Interviewer: What chemical problem does this site on ADP-ribosylation factor pose?

Designer: It presents aromatic and aliphatic side chains across helices and strands, mixed with charged groups. A binder has to cover the greasy surface while accommodating its polar neighbours. Every structure and binding outcome here is computed, with nothing measured.

Interviewer: The target sequence is: MGLSFAKLFSRLFAKKEMRILMVGLDAAGKTTILYKLKLGEIVTTIPTIGFNVETVEYKNISFTVWDVGGQDKIRPLWRHYFQNTQGLIFVVDSNDRDRVVEARDELHRMLNEDELRDAVLLVFANKQDLPNAMNAAEITDKLGLHSLRQRHWYIQSTCATSGEGLYEGLDWLSNNIASKA

The starting minibinder, 66 residues long, is: SERKWIKLIAAIIKLILAFFARHEIEKRKRNGELSDDEIEEFREIADEEAREAEAEIEEAMRELSQ

Computed backbone of the complex, before any changes:
């Protein structure tokens, strides 16, 4: 009989606190539904007009997911979620040229917050399989990623229908958060 | 469809946790903190969790494409 993953994880990570934020314009903005996963944690939602945040907690690790679209009036609440954050995952729809400028502006506003100064950045350029999608080099340019001085960042192309690229991006994130800790 | 997005996000989180576990196991191996038997057992548990998460991601992505 072997250990469950939950028991192994508790054995490896007792007392270590970590927060990872996942944000993007491609997220479902009204989602508050709990998934029963092997994680077994409570999801907390902050109910504000036009603001939808999902948090999954597992032991000392918090994963917060939110939809950044239409969020101007709740930017003052960002500091609450940015504290003690080690990683930021930013998801962009590579086929949505109309919103990429909005995505750039939101990303840079978030990255200018002192609380995120030390967080590593993973960008998922999602929907790369679509015929008119911007490639990763184009997204890098339009999001202004090369202007990010001293930020540890990575961009990963992902395919919406296959999940290709997701594992590589998440592996990068995990290695880079752990190396900074 | 929003439930499908939550399912995908939850699977992604599960994969992230498995990757954290893999990294910590290797760190403790380098530090001599684990026996050979623990290394083998812990790797297998973390790898199985990663495979389950990958399968859940693939399922969730398929559902979103419908």
């Amino acid at each position: 009989m072997g250990l469950s993953f939950a028991k192994l994880f508790s054995r490896l990570f007792a007392k270590k606190e970590m927060r990872i934020l996942m944000v993007g314009l491609d997220a479902a903005g009204k989602t508050t539904i709990l998934y029963k996963l092997k994680l077994g944690e409570i999801v907390t939602t902050i109910p504000t007009i036009g603001f939808n945040v999902e948090t999954v907690e597992y032991k000392n690790i918090s994963f917060t997911v939110w939809d950044v679209g239409g969020q101007d009036k709740i930017r003052p609440l960002w500091r609450h979620y940015f504290q003690n954050t080690q990683g930021l995952i930013f998801v962009v729809d590579s086929n949505d040229r109309d919103r990429v400028v909005e995505a750039r502006d939101e990303l840079h506003r978030m990255l200018n917050e002192d609380e995120l100064r030390d967080a590593v950045l993973l960008v998922f350029a999602n929907k790369q399989d679509l015929p008119n999608a911007m490639n990763a080099a184009e997204i890098t340019d339009k999001l202004g990623l090369h202007s990010l001085r001293q930020r540890h960042w990575y961009i990963q192309s992902t395919c919406a229908t296959s999940g290709e690229g997701l594992y590589e991006g998440l592996d990068w994130l995990s290695n880079n958060i752990a190396s900074k800790a | 469809s929003e439930r499908k997005w939550i399912k995908l996000i939850a699977a992604i989180i599960k994969l992230i946790l498995a990757f954290f576990a893999r990294h910590e196991i290797e760190k403790r191996k380098r530090n001599g903190e684990l026996s050979d038997d623990e290394i083998e057992e812990f790797r297998e548990i973390a790898d199985e969790e990663a495979r389950e998460a990958e399968a859940e991601i693939e399922e969730a992505m398929r559902e979103l494409s419908q």

What do glutamate in place of Trp5 and leucine in place of Phe19 do to the binder's affinity?

Designer: They raise predicted affinity, and this variant becomes the current lead. On the binder's first helix, Leu19 keeps the old ring's contacts with target Leu170 and Asp171 and adds Tyr167. That tyrosine also gains a hydrogen bond from binder Arg22, while losing contact with binder Ile57. Position 5 only grazes the target either way, so leucine seems the likelier contributor, though the swaps come together.

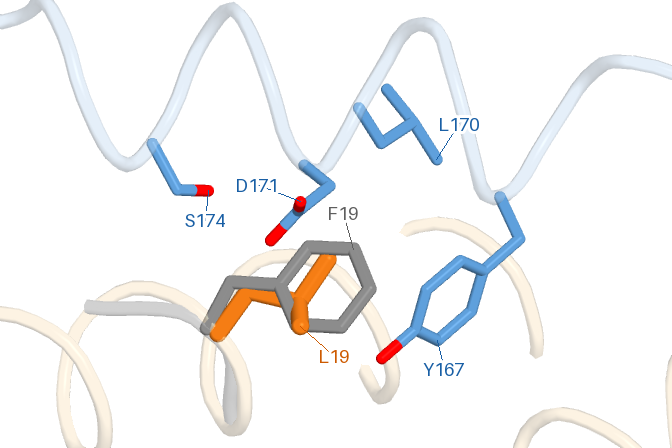
Leucine in place of binder Phe19 near target Tyr167, Leu170 and Asp171, with the old side chain gray, the new one orange and target residues blue. These views use one predicted model apiece and draw its polar contacts as dashes; the text goes by what most predictions agree on, which may be fewer bonds.

Interviewer: Is the variant with valine in place of Ile16 and leucine in place of Ala18 an improvement?

Designer: No, it's a large predicted step backward, with no reliable bound arrangement. In the current lead, Ile16 rests against target Phe63 and Leu170, while Ala18 just brushes target Phe5. Shortening the isoleucine may leave a gap, or the larger leucine may crowd its surroundings.

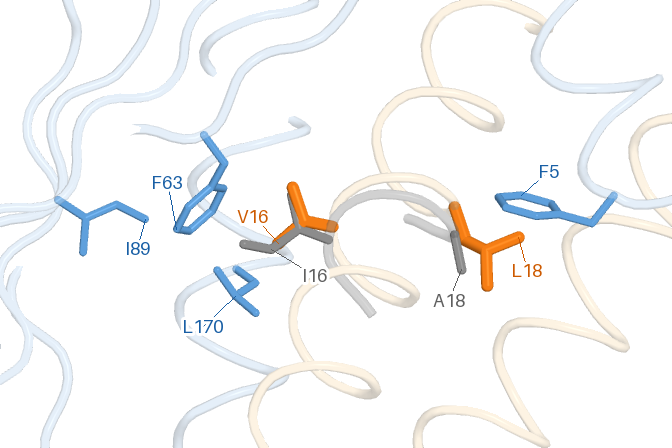
Valine in place of binder Ile16 and leucine in place of Ala18, near target Phe5, Phe63 and Leu170.

Interviewer: Is binding enhanced by isoleucine in place of Leu15 and tryptophan in place of Glu24?

Designer: No, predicted binding is greatly diminished, and the binder's placement becomes uncertain. Leu15 normally meets target Tyr167 and Leu170. Glu24 lies against target Leu12 and Phe13 and forms a salt bridge with Lys16. Tryptophan removes that charge and adds bulk, while isoleucine suits a helix less well than leucine. Either could matter.

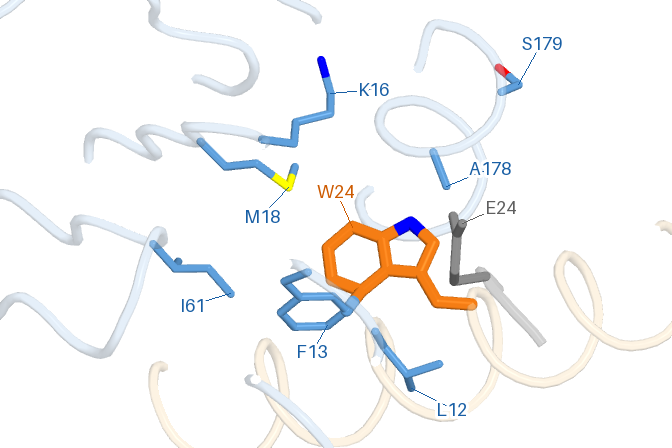
Tryptophan in place of binder Glu24, near target Leu12, Phe13 and Lys16.

Interviewer: True or false: with glutamate in place of Phe42 and tryptophan in place of Ile57, the binder no longer binds as well as the current lead.

Designer: True, it's predicted to bind far less well, and no convincing complex emerges. On the second helix, Phe42 covers target Leu3 and Leu8, where a carboxylate would probably be costly to bury. Ile57 hardly reaches target Leu166, but a bulky tryptophan there could also interfere.

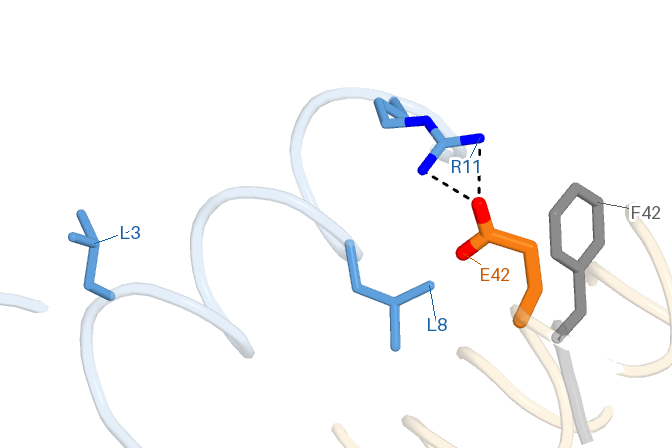
Glutamate in place of binder Phe42, near target Leu3, Leu8 and Arg11.

Interviewer: Do leucine in place of Ala21, alanine in place of Arg28 and methionine in place of Phe42 render the binder less effective?

Designer: Yes, far less effective in the prediction, which offers no trustworthy docking. All three original residues face the target's N-terminal stretch: Ala21 meets its Phe5, Arg28 hydrogen-bonds to its Leu12 backbone, and Phe42 covers its Leu3 and Leu8. The swaps may disturb that whole patch, but their effects can't be separated.

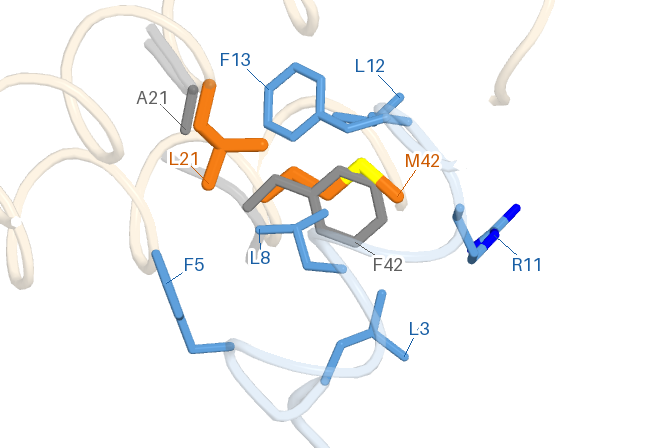
Leucine in place of binder Ala21 and methionine in place of Phe42, near target Leu3, Phe5 and Leu8.

Interviewer: Do serine in place of Ala10 and proline in place of Ile25 make the binder stickier?

Designer: No, it's modelled as much less sticky, without a dependable binding position. In the current lead, Ala10 touches target Leu37 and Ile25 touches target Leu12. Proline lacks the backbone hydrogen a helix needs, so distortion is plausible, although serine also brings polarity to a greasy contact.

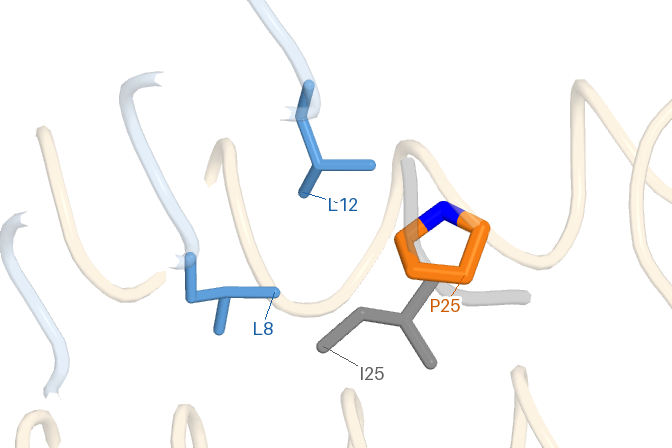
Proline in place of binder Ile25, near target Leu8 and Leu12.

Interviewer: What do isoleucine in place of Leu17 and glutamine in place of Glu49 do to affinity?

Designer: Nothing meaningful; predicted affinity holds steady, so the current lead stays. Position 17 keeps target Phe5, Phe9, Tyr58 and Phe63, and position 49 keeps Phe5. Both also reach target Leu39, without evident benefit.

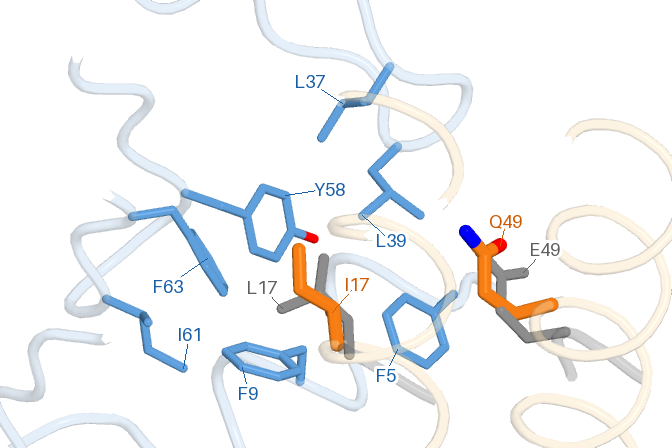
Isoleucine in place of binder Leu17 and glutamine in place of Glu49, near target Phe5, Leu39 and Tyr58.

Interviewer: Is the variant with aspartate in place of Glu24 and methionine in place of Ile45 an improvement?

Designer: No, it's a big computed step backward, leaving the bound structure unresolved. Aspartate may be too short to reproduce Glu24's contacts with target Leu12, Phe13 and Lys16. Flexible methionine may also fit target Leu3, Phe5 and Leu8 less snugly than Ile45.

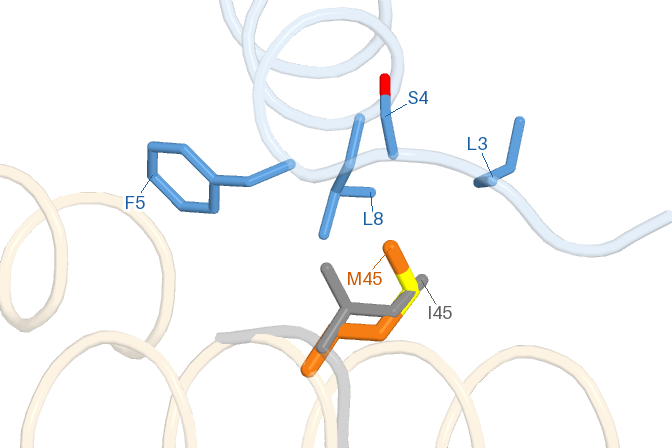
Methionine in place of binder Ile45, overlaid on the earlier design's pose near target Leu3, Phe5 and Leu8.

Interviewer: Is binding enhanced by alanine in place of Leu17 and phenylalanine in place of Met61?

Designer: Yes, predicted binding is enhanced, and both swaps carry forward. Phe61 keeps methionine's contacts along the target loop from Ala160 to Gly163 and adds Leu166. Ala17 gives up target Phe63, while target Tyr58 gains contact with binder Ile13 and a hydrogen bond from binder Glu49. Perhaps the smaller residue lets its neighbours approach, though neither swap is isolated. The gain comes despite binder Glu24 losing its salt bridge.

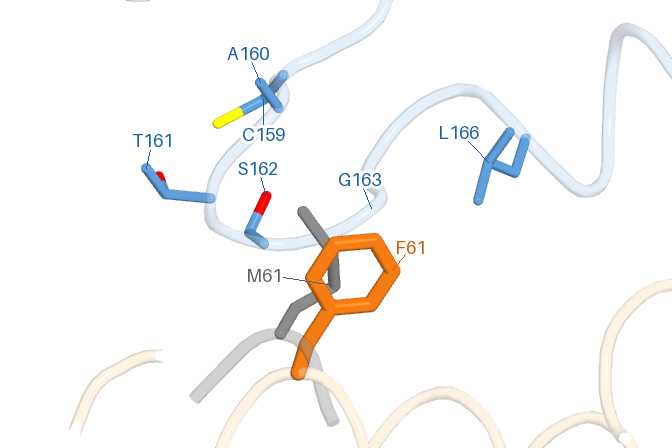
Phenylalanine in place of binder Met61, near target Thr161, Ser162, Gly163 and Leu166.

Interviewer: True or false: with proline in place of Ile12 and valine in place of Ala46, the binder no longer binds as well.

Designer: True, it's expected to bind less well. Ile12's packing against target Leu166 disappears, and proline only skims target Phe63 and Leu170, possibly straining the first helix too. Val46 meets target Phe5 more fully than alanine, but that doesn't rescue the variant.

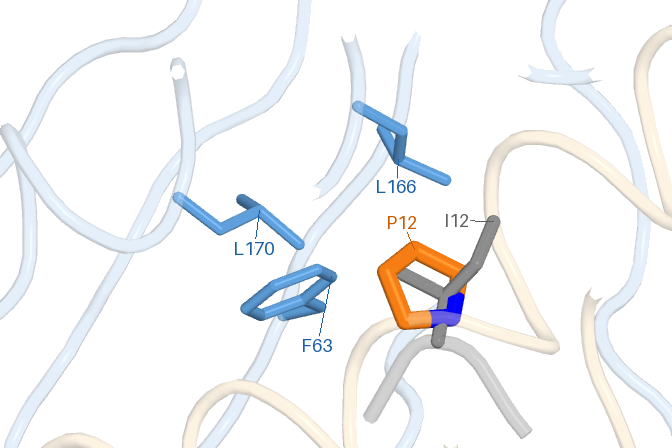
Proline in place of binder Ile12, near target Phe63, Leu166 and Leu170.

Interviewer: Do methionine in place of Ile6, valine in place of Ile13 and tyrosine in place of Phe42 render it less effective?

Designer: No, it's predicted to be more effective and becomes the current lead. Tyr42 retains target Leu3 and Leu8 and now hydrogen-bonds to Arg11, which plausibly suits a greasy patch with a polar rim. Val13 keeps target Val56, Tyr58 and Phe63 and adds Ile61. Position 6 shifts from target Lys36 and Leu37 to Glu54. Any of these could contribute.

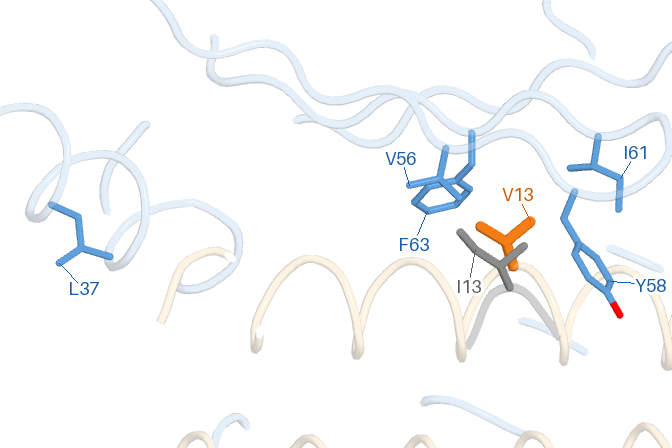
Valine in place of binder Ile13, near target Val56, Tyr58, Ile61 and Phe63.

Interviewer: Do aspartate in place of Glu5 and proline in place of Ser65 make it stickier?

Designer: No, it's modelled as about equally sticky, and neither is kept. Glu5 has no lasting contact, and aspartate merely grazes target Lys38. Position 65 trades a glancing touch on target Thr161 for one on Leu39. So near the chain's end, proline probably has little helix to disrupt.

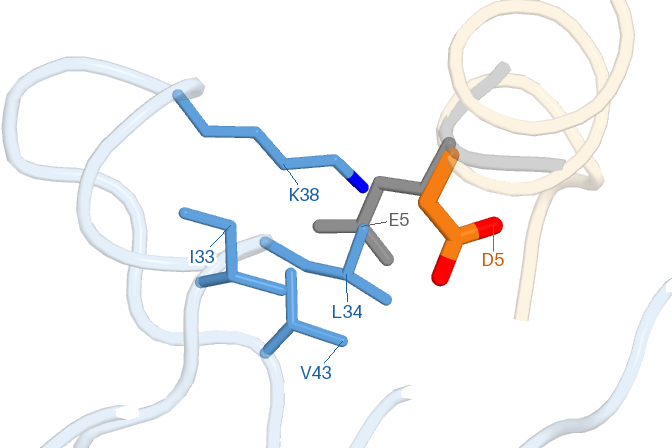
Aspartate in place of binder Glu5, near target Ile33, Leu34 and Lys38.

Interviewer: What do glutamate in place of Arg28 and serine in place of Glu41 do to affinity?

Designer: They lower predicted affinity. Glu28 forms a salt bridge with target Arg11 but forfeits arginine's packing and backbone hydrogen bond at target Leu12, apparently a poor trade. Ser41 loses only a faint contact with target Leu3, though it may also weaken the helix.

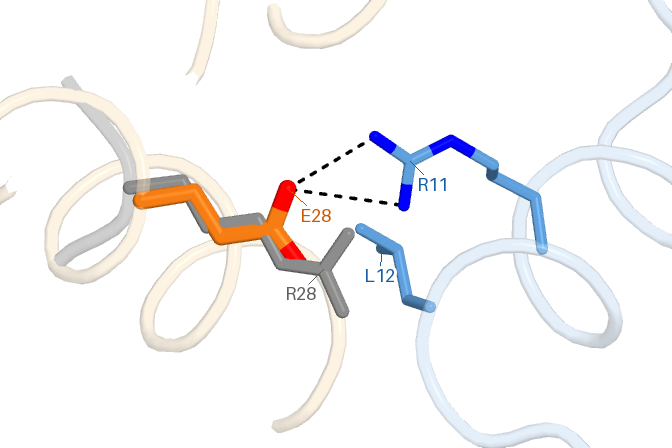
Glutamate in place of binder Arg28, near target Arg11 and Leu12.

Interviewer: Is the variant with isoleucine in place of Glu5 and glutamine in place of Arg28 an improvement?

Designer: No, it's a predicted step backward. Position 5 picks up just a light touch on target Leu34, while Gln28 scarcely reaches target Leu12 and loses the hydrogen bond. That again suggests arginine's reach matters, although it never changes alone.

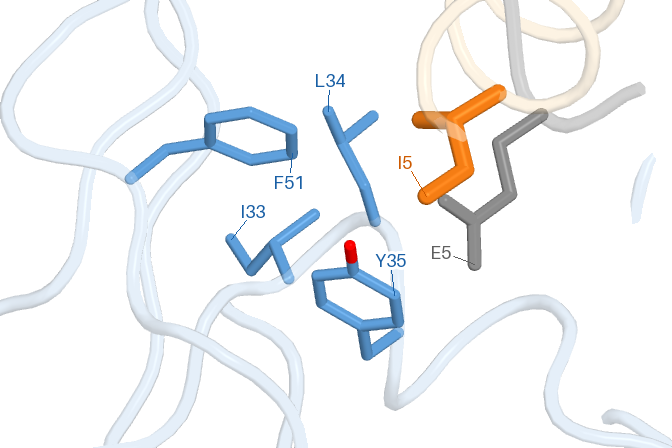
Isoleucine in place of binder Glu5, near target Ile33, Leu34 and Tyr35.

Interviewer: Is binding enhanced by isoleucine in place of Ala17 and glutamine in place of Glu49?

Designer: No, predicted binding is sharply diminished. Ile17 meets the same aromatics as alanine, but Gln49 loses the hydrogen bond to target Tyr58. Binder Ile9 also loses target Val56, and binder Ile12 loses target Phe63. The same pair is neutral against the earlier Leu17 design, which lacks that hydrogen bond, so it may be undoing a closer fit here. The contacts don't fully explain the size of the drop.

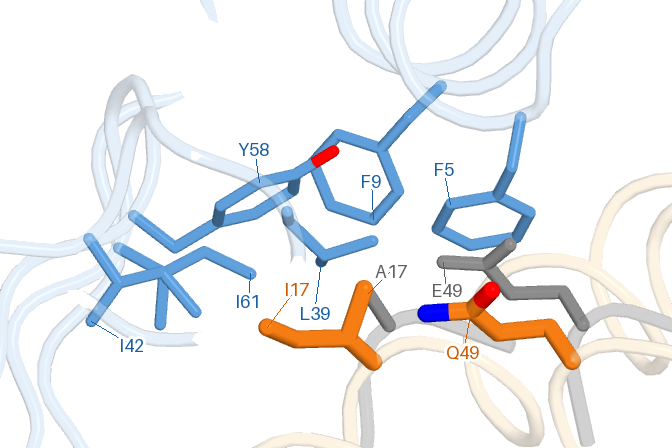
Isoleucine in place of binder Ala17 and glutamine in place of Glu49, near target Phe5, Phe9 and Tyr58.

Interviewer: Which design comes out best overall?

Designer: The one carrying Glu5, Met6, Val13, Ala17, Leu19, Tyr42 and Phe61. It's predicted to bind far better than the start, with a confidently modelled interface. Its sequence is: SERKEMKLIAAIVKLIAALFARHEIEKRKRNGELSDDEIEEYREIADEEAREAEAEIEEAFRELSQ

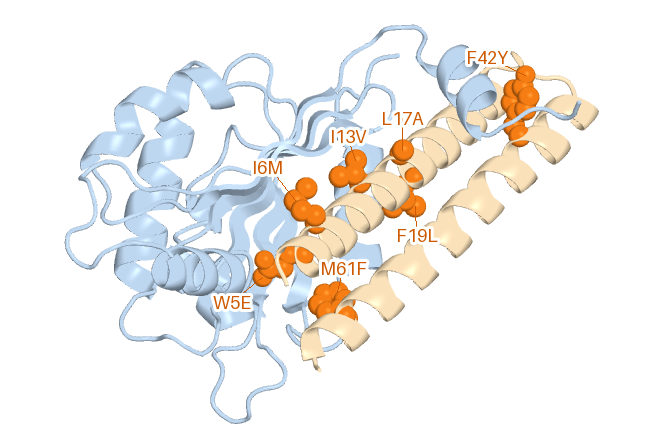
The whole final complex, with the target pale blue, the binder pale orange and side chains that differ from the start as orange spheres.

Interviewer: What does this target want from a binder?

Designer: The predictions favor a hydrophobic face on the first helix. Binder Ile9, Ile12, Val13 and Ile16 gather around target Phe63, Leu15 and Leu19 meet target Tyr167, and Phe20 lies among target Phe13, Met18 and Ile20. Small Ala17 and Ala21 sit against target Phe5. On the second helix, they favor Tyr42 and Ile45 over the target's N-terminal leucines, and aromatic Phe61 on the loop near target Leu166.

Polar side chains complete the fit, with hydrogen bonds from binder Arg28 to the target's Leu12 backbone, Glu49 to its Tyr58, and Arg22 to its Tyr167. Because swaps come in groups, individual preferences remain inferences. Still, the predictions argue against proline within the first helix, charge at binder position 42, shortening Ile16, replacing Glu24 or Arg28, and assuming that swaps tolerated in one design will suit the next.